A nanobody against the toxin RelE, substitution by substitution

The starting design is a nanobody modelled against a largely helical face of RelE, the toxin of a bacterial addiction module. Every structure and binding effect described here is predicted by computer, not measured.

Target sequence: MKGDEERPLRRLEFMGSSRKDLIAFPDEARQDVGYALFLAQQGARAPSAKILKGFGGGGVVEIVEDHDGDTYRCVYTVRLERAVYVLHAFKKKSKRGIETPKHDMDLIRSRLREAEEHDRAADL

Starting nanobody: QLQLVESGGGLVQAGGSMRLSCAASGTFNIYLMGWHRQAPGKQRELVAKIASKNIYYDDSVKGRFTISRDNTKNTVYLQMNSLKVEDTAVYYCAANDGNDRGRVYWGQGTQVTVSS

The two are predicted to dock like this:
Amino acid sequence: MKGDEERPLRRLEFMGSSRKDLIAFPDEARQDVGYALFLAQQGARAPSAKILKGFGGGGVVEIVEDHDGDTYRCVYTVRLERAVYVLHAFKKKSKRGIETPKHDMDLIRSRLREAEEHDRAADL
Amino acid sequence: QLQLVESGGGLVQAGGSMRLSCAASGTFNIYLMGWHRQAPGKQRELVAKIASKNIYYDDSVKGRFTISRDNTKNTVYLQMNSLKVEDTAVYYCAANDGNDRGRVYWGQGTQVTVSS
């Protein structure tokens, strides 16, 4: 593999409070989420990242990292051209962490619309 | 203002071992740290990269090099065993800063020379 600086990387764009929320993760979870985001910047997908249902078939992906009995999640876009948009970072205590809670889904939807508008505007 | 300071390079005989260290200061929102190297006349190449559970090694160093990280010191290490002349390069510490849109920051580099 060639060096990272030679491969084009889409930058990260943090919507709303997502950067602050990600910074608040425990170091280990933040670091492994960051690894998955790095792969996303290169156009790849980490094993911990799954398509998030309810967004029309694959434009939105959720990273899931378990740490110390809690589940840390980070949701980002894959089909926007200008950047990898980080939509939401949050902790979920549910032992059945398959589903994203409704309030988090609503926030993700709102920030996806904002990211789509940002991406369209930035192309100018 | 992320600053990276490498140490531990030098001259070593083939078959020998060496440990590199790199300390980060200025921010604590670093999610990836790693090592790259650049041999004379070649492009800089990734050697190893570490988050927490996620560790990557280039195939040329697997089984010989070990990357590790101490979050309390914000420091990454590269233990290099069974060194070969082909490992001769300037070794650069790198870190991905979550505060700066995932941008990579580089150290000044440390020379590793493996003699036969």

Residues are numbered sequentially along each chain, not by an antibody scheme. In CDR1, the binder's Y31 and L32 rest on a helix carrying target G34, Y35 and F38. CDR2 residues 52 to 54 hydrogen-bond through their backbone to target D32, while CDR3 reaches the strand around target L12. Each round alters the working design, the best nanobody so far, and is judged against it.

Round 1 tries F28D/N99M. Binder F28 makes a backbone hydrogen bond to target R30, and N99 only grazes target R19 and I23. Predicted binding is essentially unchanged, so the pair is not kept. D28 retains the backbone bond, which needs no particular side chain. M99 lies against target F14, R19, L22 and I23 and adds a backbone bond to R19, yet the extra contacts bring the pair no net benefit.

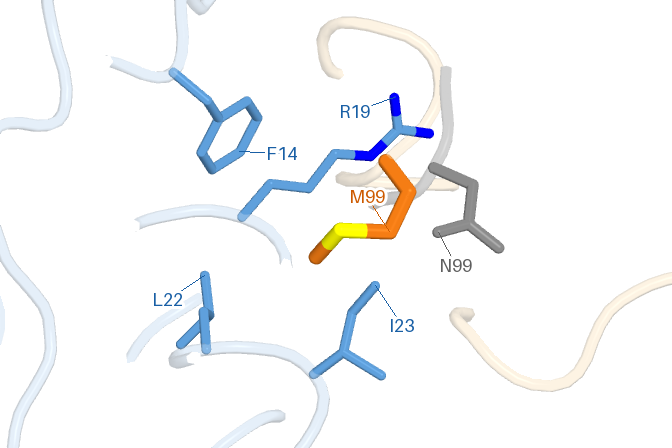
N99M beside target F14, R19, L22 and I23, with the old side chain gray, the new one orange and target residues blue. Each close-up shows one of several predicted models, with close polar atoms joined by dashes; some don't hold up in repeat predictions, and the text doesn't count them.

Round 2 makes S52Y, at a serine that touches target E28 and bonds through its backbone to target D32. The substitution is predicted to impair binding severely. The variant cannot be placed reliably on the target, so its contacts are unknown. A plausible explanation is that this closely held loop has no room for a ring.

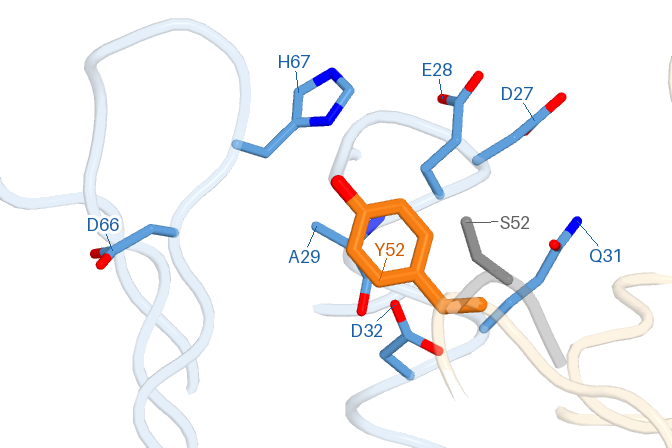
S52Y laid onto the earlier design's pose, near target E28, Q31, D32 and D66.

In round 3, G98F replaces a CDR3 glycine that has only marginal contact with target F14 and R19. The result is a far better predicted binder and becomes the working design. The ring settles among target L12, F14, L22, R30, G34 and L37, and binder K53 gains a salt bridge to target D32. Phenylalanine probably fills a mostly hydrophobic hollow that glycine leaves empty, shielding it from water.

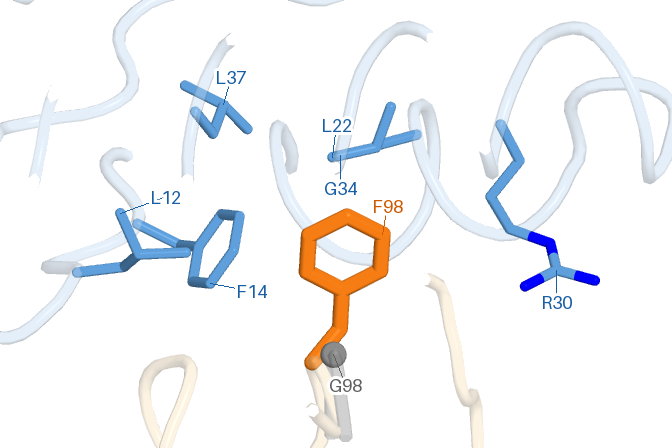
G98F among target L12, F14, L22, R30, G34 and L37.

Round 4 tests Y56D, where the tyrosine leans on target M1. This is predicted to strengthen binding, and it is carried forward. D56 touches target Y35 and hydrogen-bonds to it, although binder L32 and A51 lose contact with that ring and the new K53 salt bridge disappears. A short acceptor paired with a tyrosine on a helix may be worth more than contact with a presumably mobile chain end.

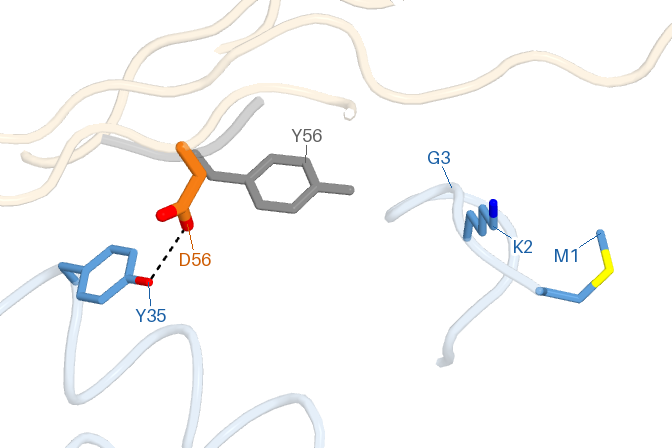
Y56D with target M1, K2, G3 and Y35.

Round 5 introduces N96L at an asparagine just within reach of target L9 and F38. The variant is a poorer predicted binder and is dropped. L96 sits against target F38, and binder F98 gains contact with target I23. These added hydrophobic contacts do not explain the loss.

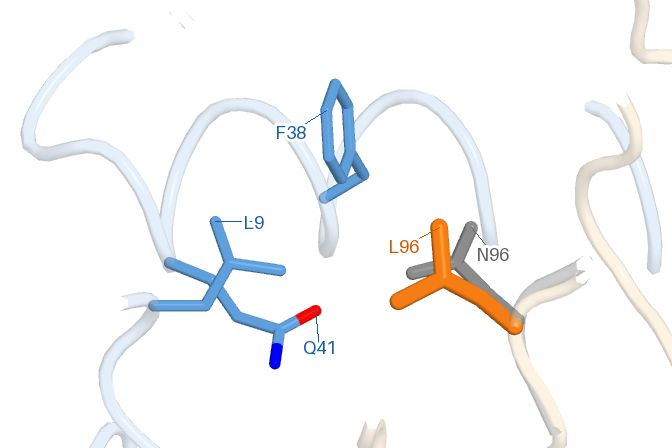
N96L near target L9, F38 and Q41.

Round 6 makes K49F, replacing a lysine that lies along target F38. Binding is predicted to weaken, so lysine stays. F49 reaches both Y35 and F38 of the target, but binder D56 no longer rests on Y35, and the hydrogen bonds that binder Y31 and G102 make to target Q41 in the working design are lost. The rigid ring may gain its contacts by displacing its neighbours.

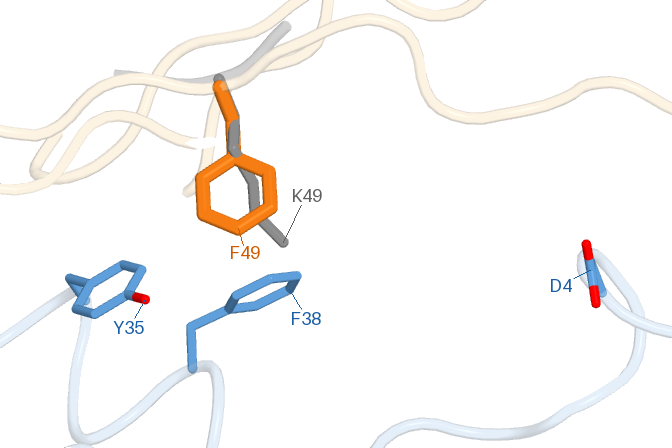
K49F with target D4, Y35 and F38.

Round 7 turns to A51M, whose original methyl group touches target Q31. The variant is a much poorer predicted binder, and no trustworthy bound arrangement emerges. As at neighbouring position 52, the likely trouble is bulk where CDR2 must approach the helix closely.

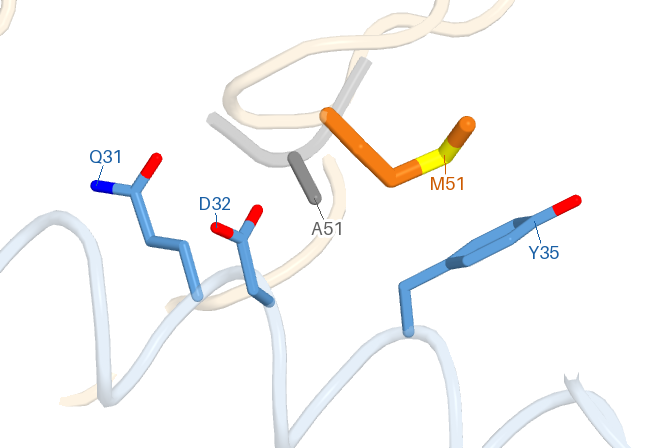
A51M beside target Q31, D32 and Y35.

Round 8 combines K49V/F98H. The lysine contacts target F38, and the phenylalanine occupies the hollow around target F14, L22 and L37. Together the substitutions are predicted to impair binding, and neither is kept. V49 merely brushes target Y35. H98 meets target L22, I23 and R30 but misses L12, F14, G34 and L37. A smaller, more polar ring probably suits the hollow less well, though the shorter side chain at 49 may share the blame.

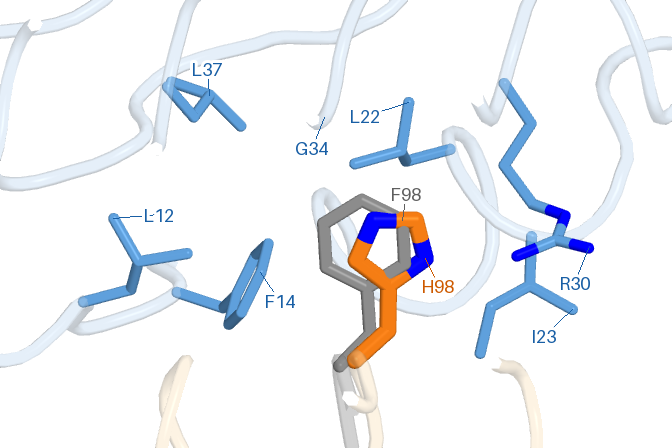
F98H among target L12, F14, L22, I23, R30, G34 and L37.

Round 9 applies N54M/D56W. Binder N54 hydrogen-bonds to target D32 through both backbone and side chain, D56 bonds to target Y35, and both touch that tyrosine. This pair is predicted to weaken binding greatly and is discarded. M54 still contacts Y35, W56 hardly reaches target G3 and Y35, and all those hydrogen bonds are gone. Losing the polar network is the likely cause, but the two substitutions cannot be judged separately.

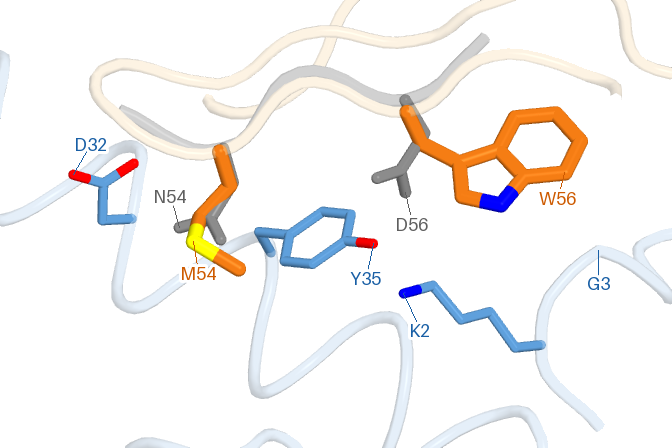
N54M/D56W with target K2, G3, D32 and Y35.

Round 10 examines R101I. The arginine forms a salt bridge with target E13 and a backbone bond with target L12, while lying against the like-charged target R11. Predicted binding stays about level, and the working design stands. I101 contacts target L12 and F14, with several small shifts elsewhere. Relief from repulsion and new hydrophobic contact may roughly repay the lost polar bonds.

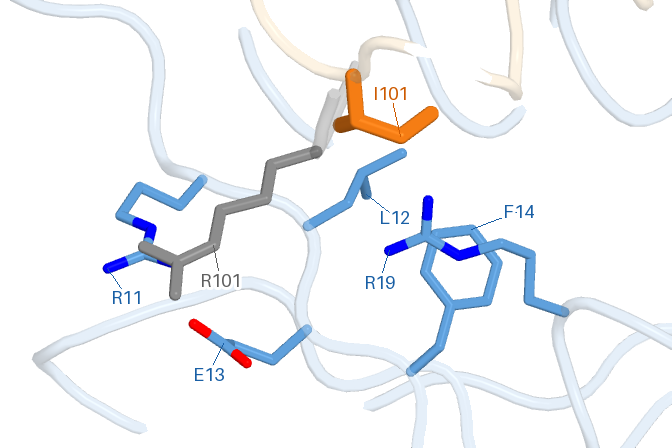
R101I near target R11, L12, E13 and F14.

In round 11, Y31S replaces a tyrosine that covers target G34 and hydrogen-bonds to target Q41. There is little predicted effect on binding, and tyrosine is retained. S31 only skims target R30, Q31 and G34, while binder K49 gains contact with target Y35 and binder A51 with target D32. The ring and its bond to Q41 seem dispensable here.

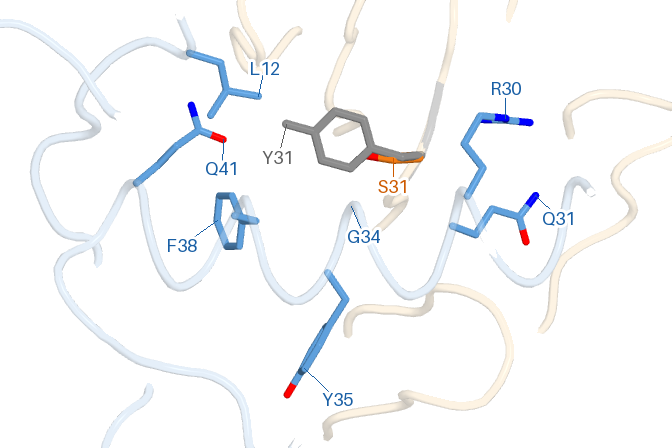
Y31S with target R30, Q31, G34 and Q41.

Round 12 pairs R101P/G102N. Binder R101 still engages target R11, L12 and E13, and G102 makes a backbone bond to target Q41. The pair is predicted to improve binding, and both substitutions enter the working design. P101 rests on target F14, while N102 touches target R11 and hydrogen-bonds to the backbone of target L12. Binder L32 and A51 also regain target Y35. The loop thus sheds a like-charge pairing while keeping a hold on the strand, and proline may stiffen it, but neither substitution can be credited alone.

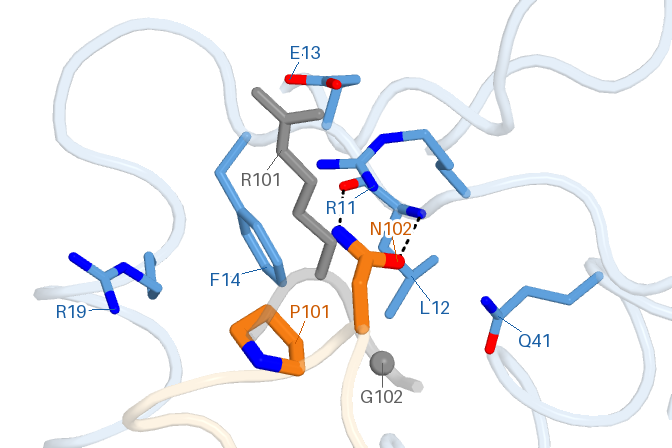
R101P/G102N beside target R11, L12, E13, F14 and Q41.

Round 13 makes Y31I, at a tyrosine whose contact is now just target G34. This gives a poorer predicted binder and is set aside. I31 also touches G34, but binder I30 loses a backbone bond to target R30, and F98 loses target L37. Since serine was tolerated, albeit in an earlier working design, branching close to the backbone is a likelier culprit than the missing ring.

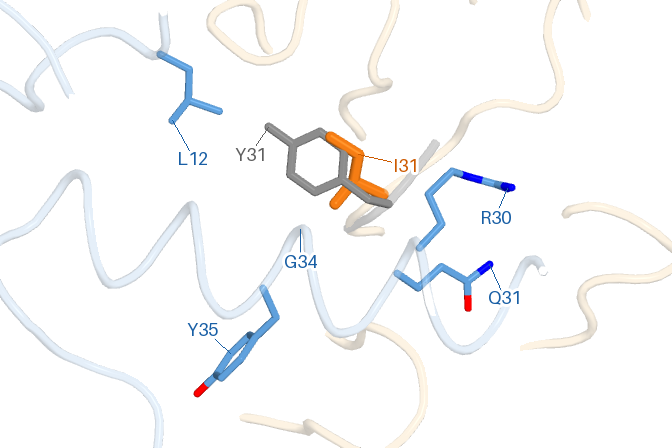
Y31I near target R30, Q31, G34 and Y35.

Round 14 tests L32E, where leucine lies against target Y35 and F38. The substitution is predicted to weaken binding and is not adopted. E32 makes scant contact with either ring, and binder K49 loses target F38. A carboxylate, which is costly to remove from water, probably suits this aromatic patch poorly.

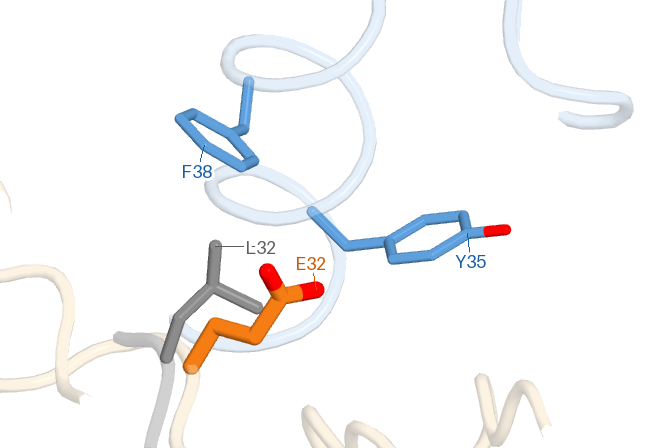
L32E with target Y35 and F38.

Round 15 brings I30Q, at a residue whose backbone bonds to target R30. Predicted binding is impaired, so isoleucine remains. Q30 touches target D27 and R30 without that bond, and binder N29, Y31 and L32 lose target I23, G34 and F38, respectively. Isoleucine may help hold CDR1 in shape.

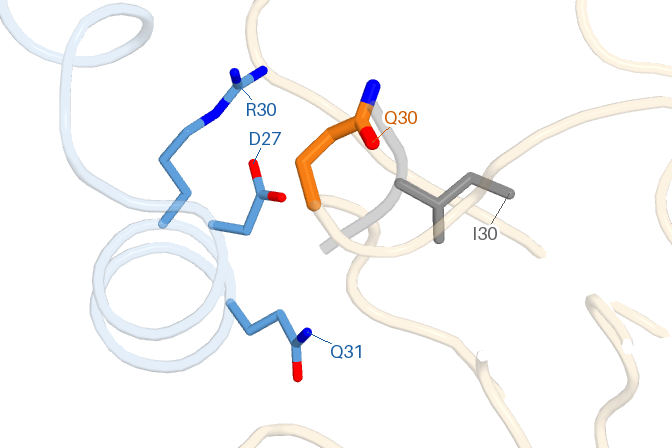
I30Q, with the old binder laid onto the new pose, near target D27, R30 and Q31.

Round 16 joins F98A/N102V. Binder F98 now contacts target F14, L22, I23, R30, G34 and L37, and N102 engages target R11 and L12. A far poorer predicted binder results, and the pair is rejected. A98 keeps only a backbone bond to target R19, while V102 touches R11 but lacks the bond to L12. Emptying the hollow probably matters, given round 3, though valine may add to the cost.

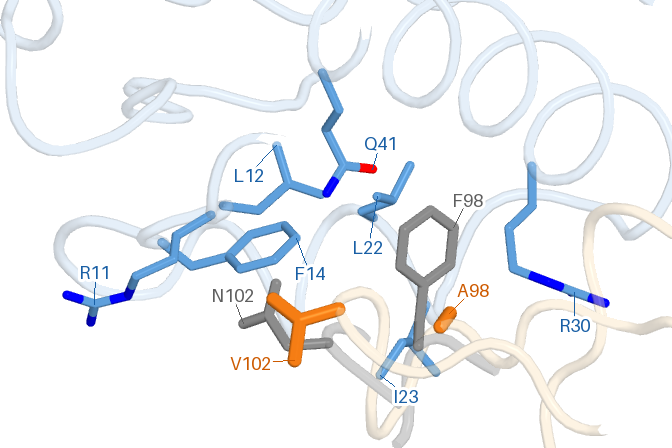
F98A/N102V among target R11, L12, F14, L22, I23 and R30.

Round 17 tries L32F, again at the leucine beside target Y35 and F38. It is predicted to impair binding, and leucine stays. F32 touches both rings, but binder K49 loses target F38 and D56 no longer rests on target Y35. Read alongside L32E, this suggests that the site selects for size as well as hydrophobicity.

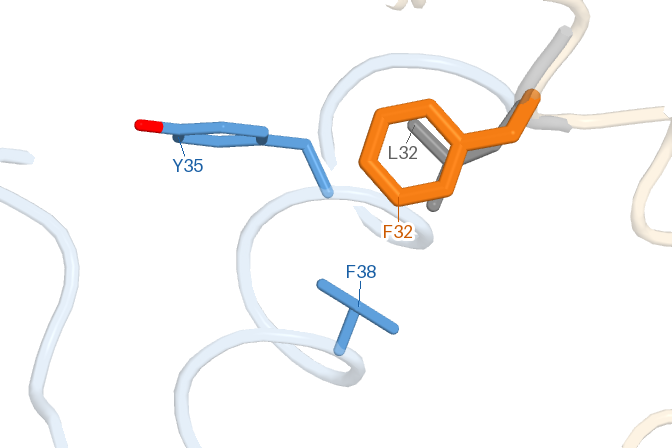
L32F with target Y35 and F38.

The best design of the series carries Y56D/G98F/R101P/G102N. It is a far better predicted binder than the start, with a confidently modelled interface.

Its sequence: QLQLVESGGGLVQAGGSMRLSCAASGTFNIYLMGWHRQAPGKQRELVAKIASKNIDYDDSVKGRFTISRDNTKNTVYLQMNSLKVEDTAVYYCAANDFNDPNRVYWGQGTQVTVSS

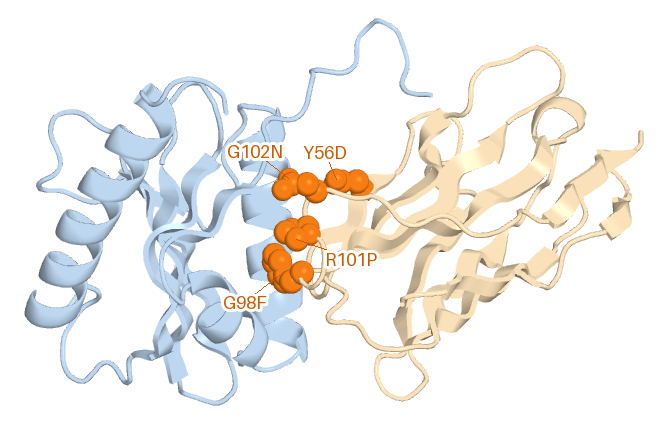
The whole final complex, with the target pale blue, the binder pale orange and the side chains that differ from the start as orange spheres.

Against this face of RelE, the predictions favor a large hydrophobic ring at binder position 98, seated among target F14, L22 and L37. They favor a compact CDR2, with small residues at 51 and 52 and short hydrogen-bonding ones, N54 and D56, facing target D32 and Y35. Binder L32 and K49 suit the target's aromatic patch, I30 appears to support CDR1, and P101 with N102 suits the target strand. Position 31 accepts tyrosine or serine more readily than isoleucine. The predictions argue against bulk at 51 and 52, a negative charge at 32, phenylalanine at 32 or 49, leucine at 96, and trading the polar bonds of CDR2 for large hydrophobic side chains.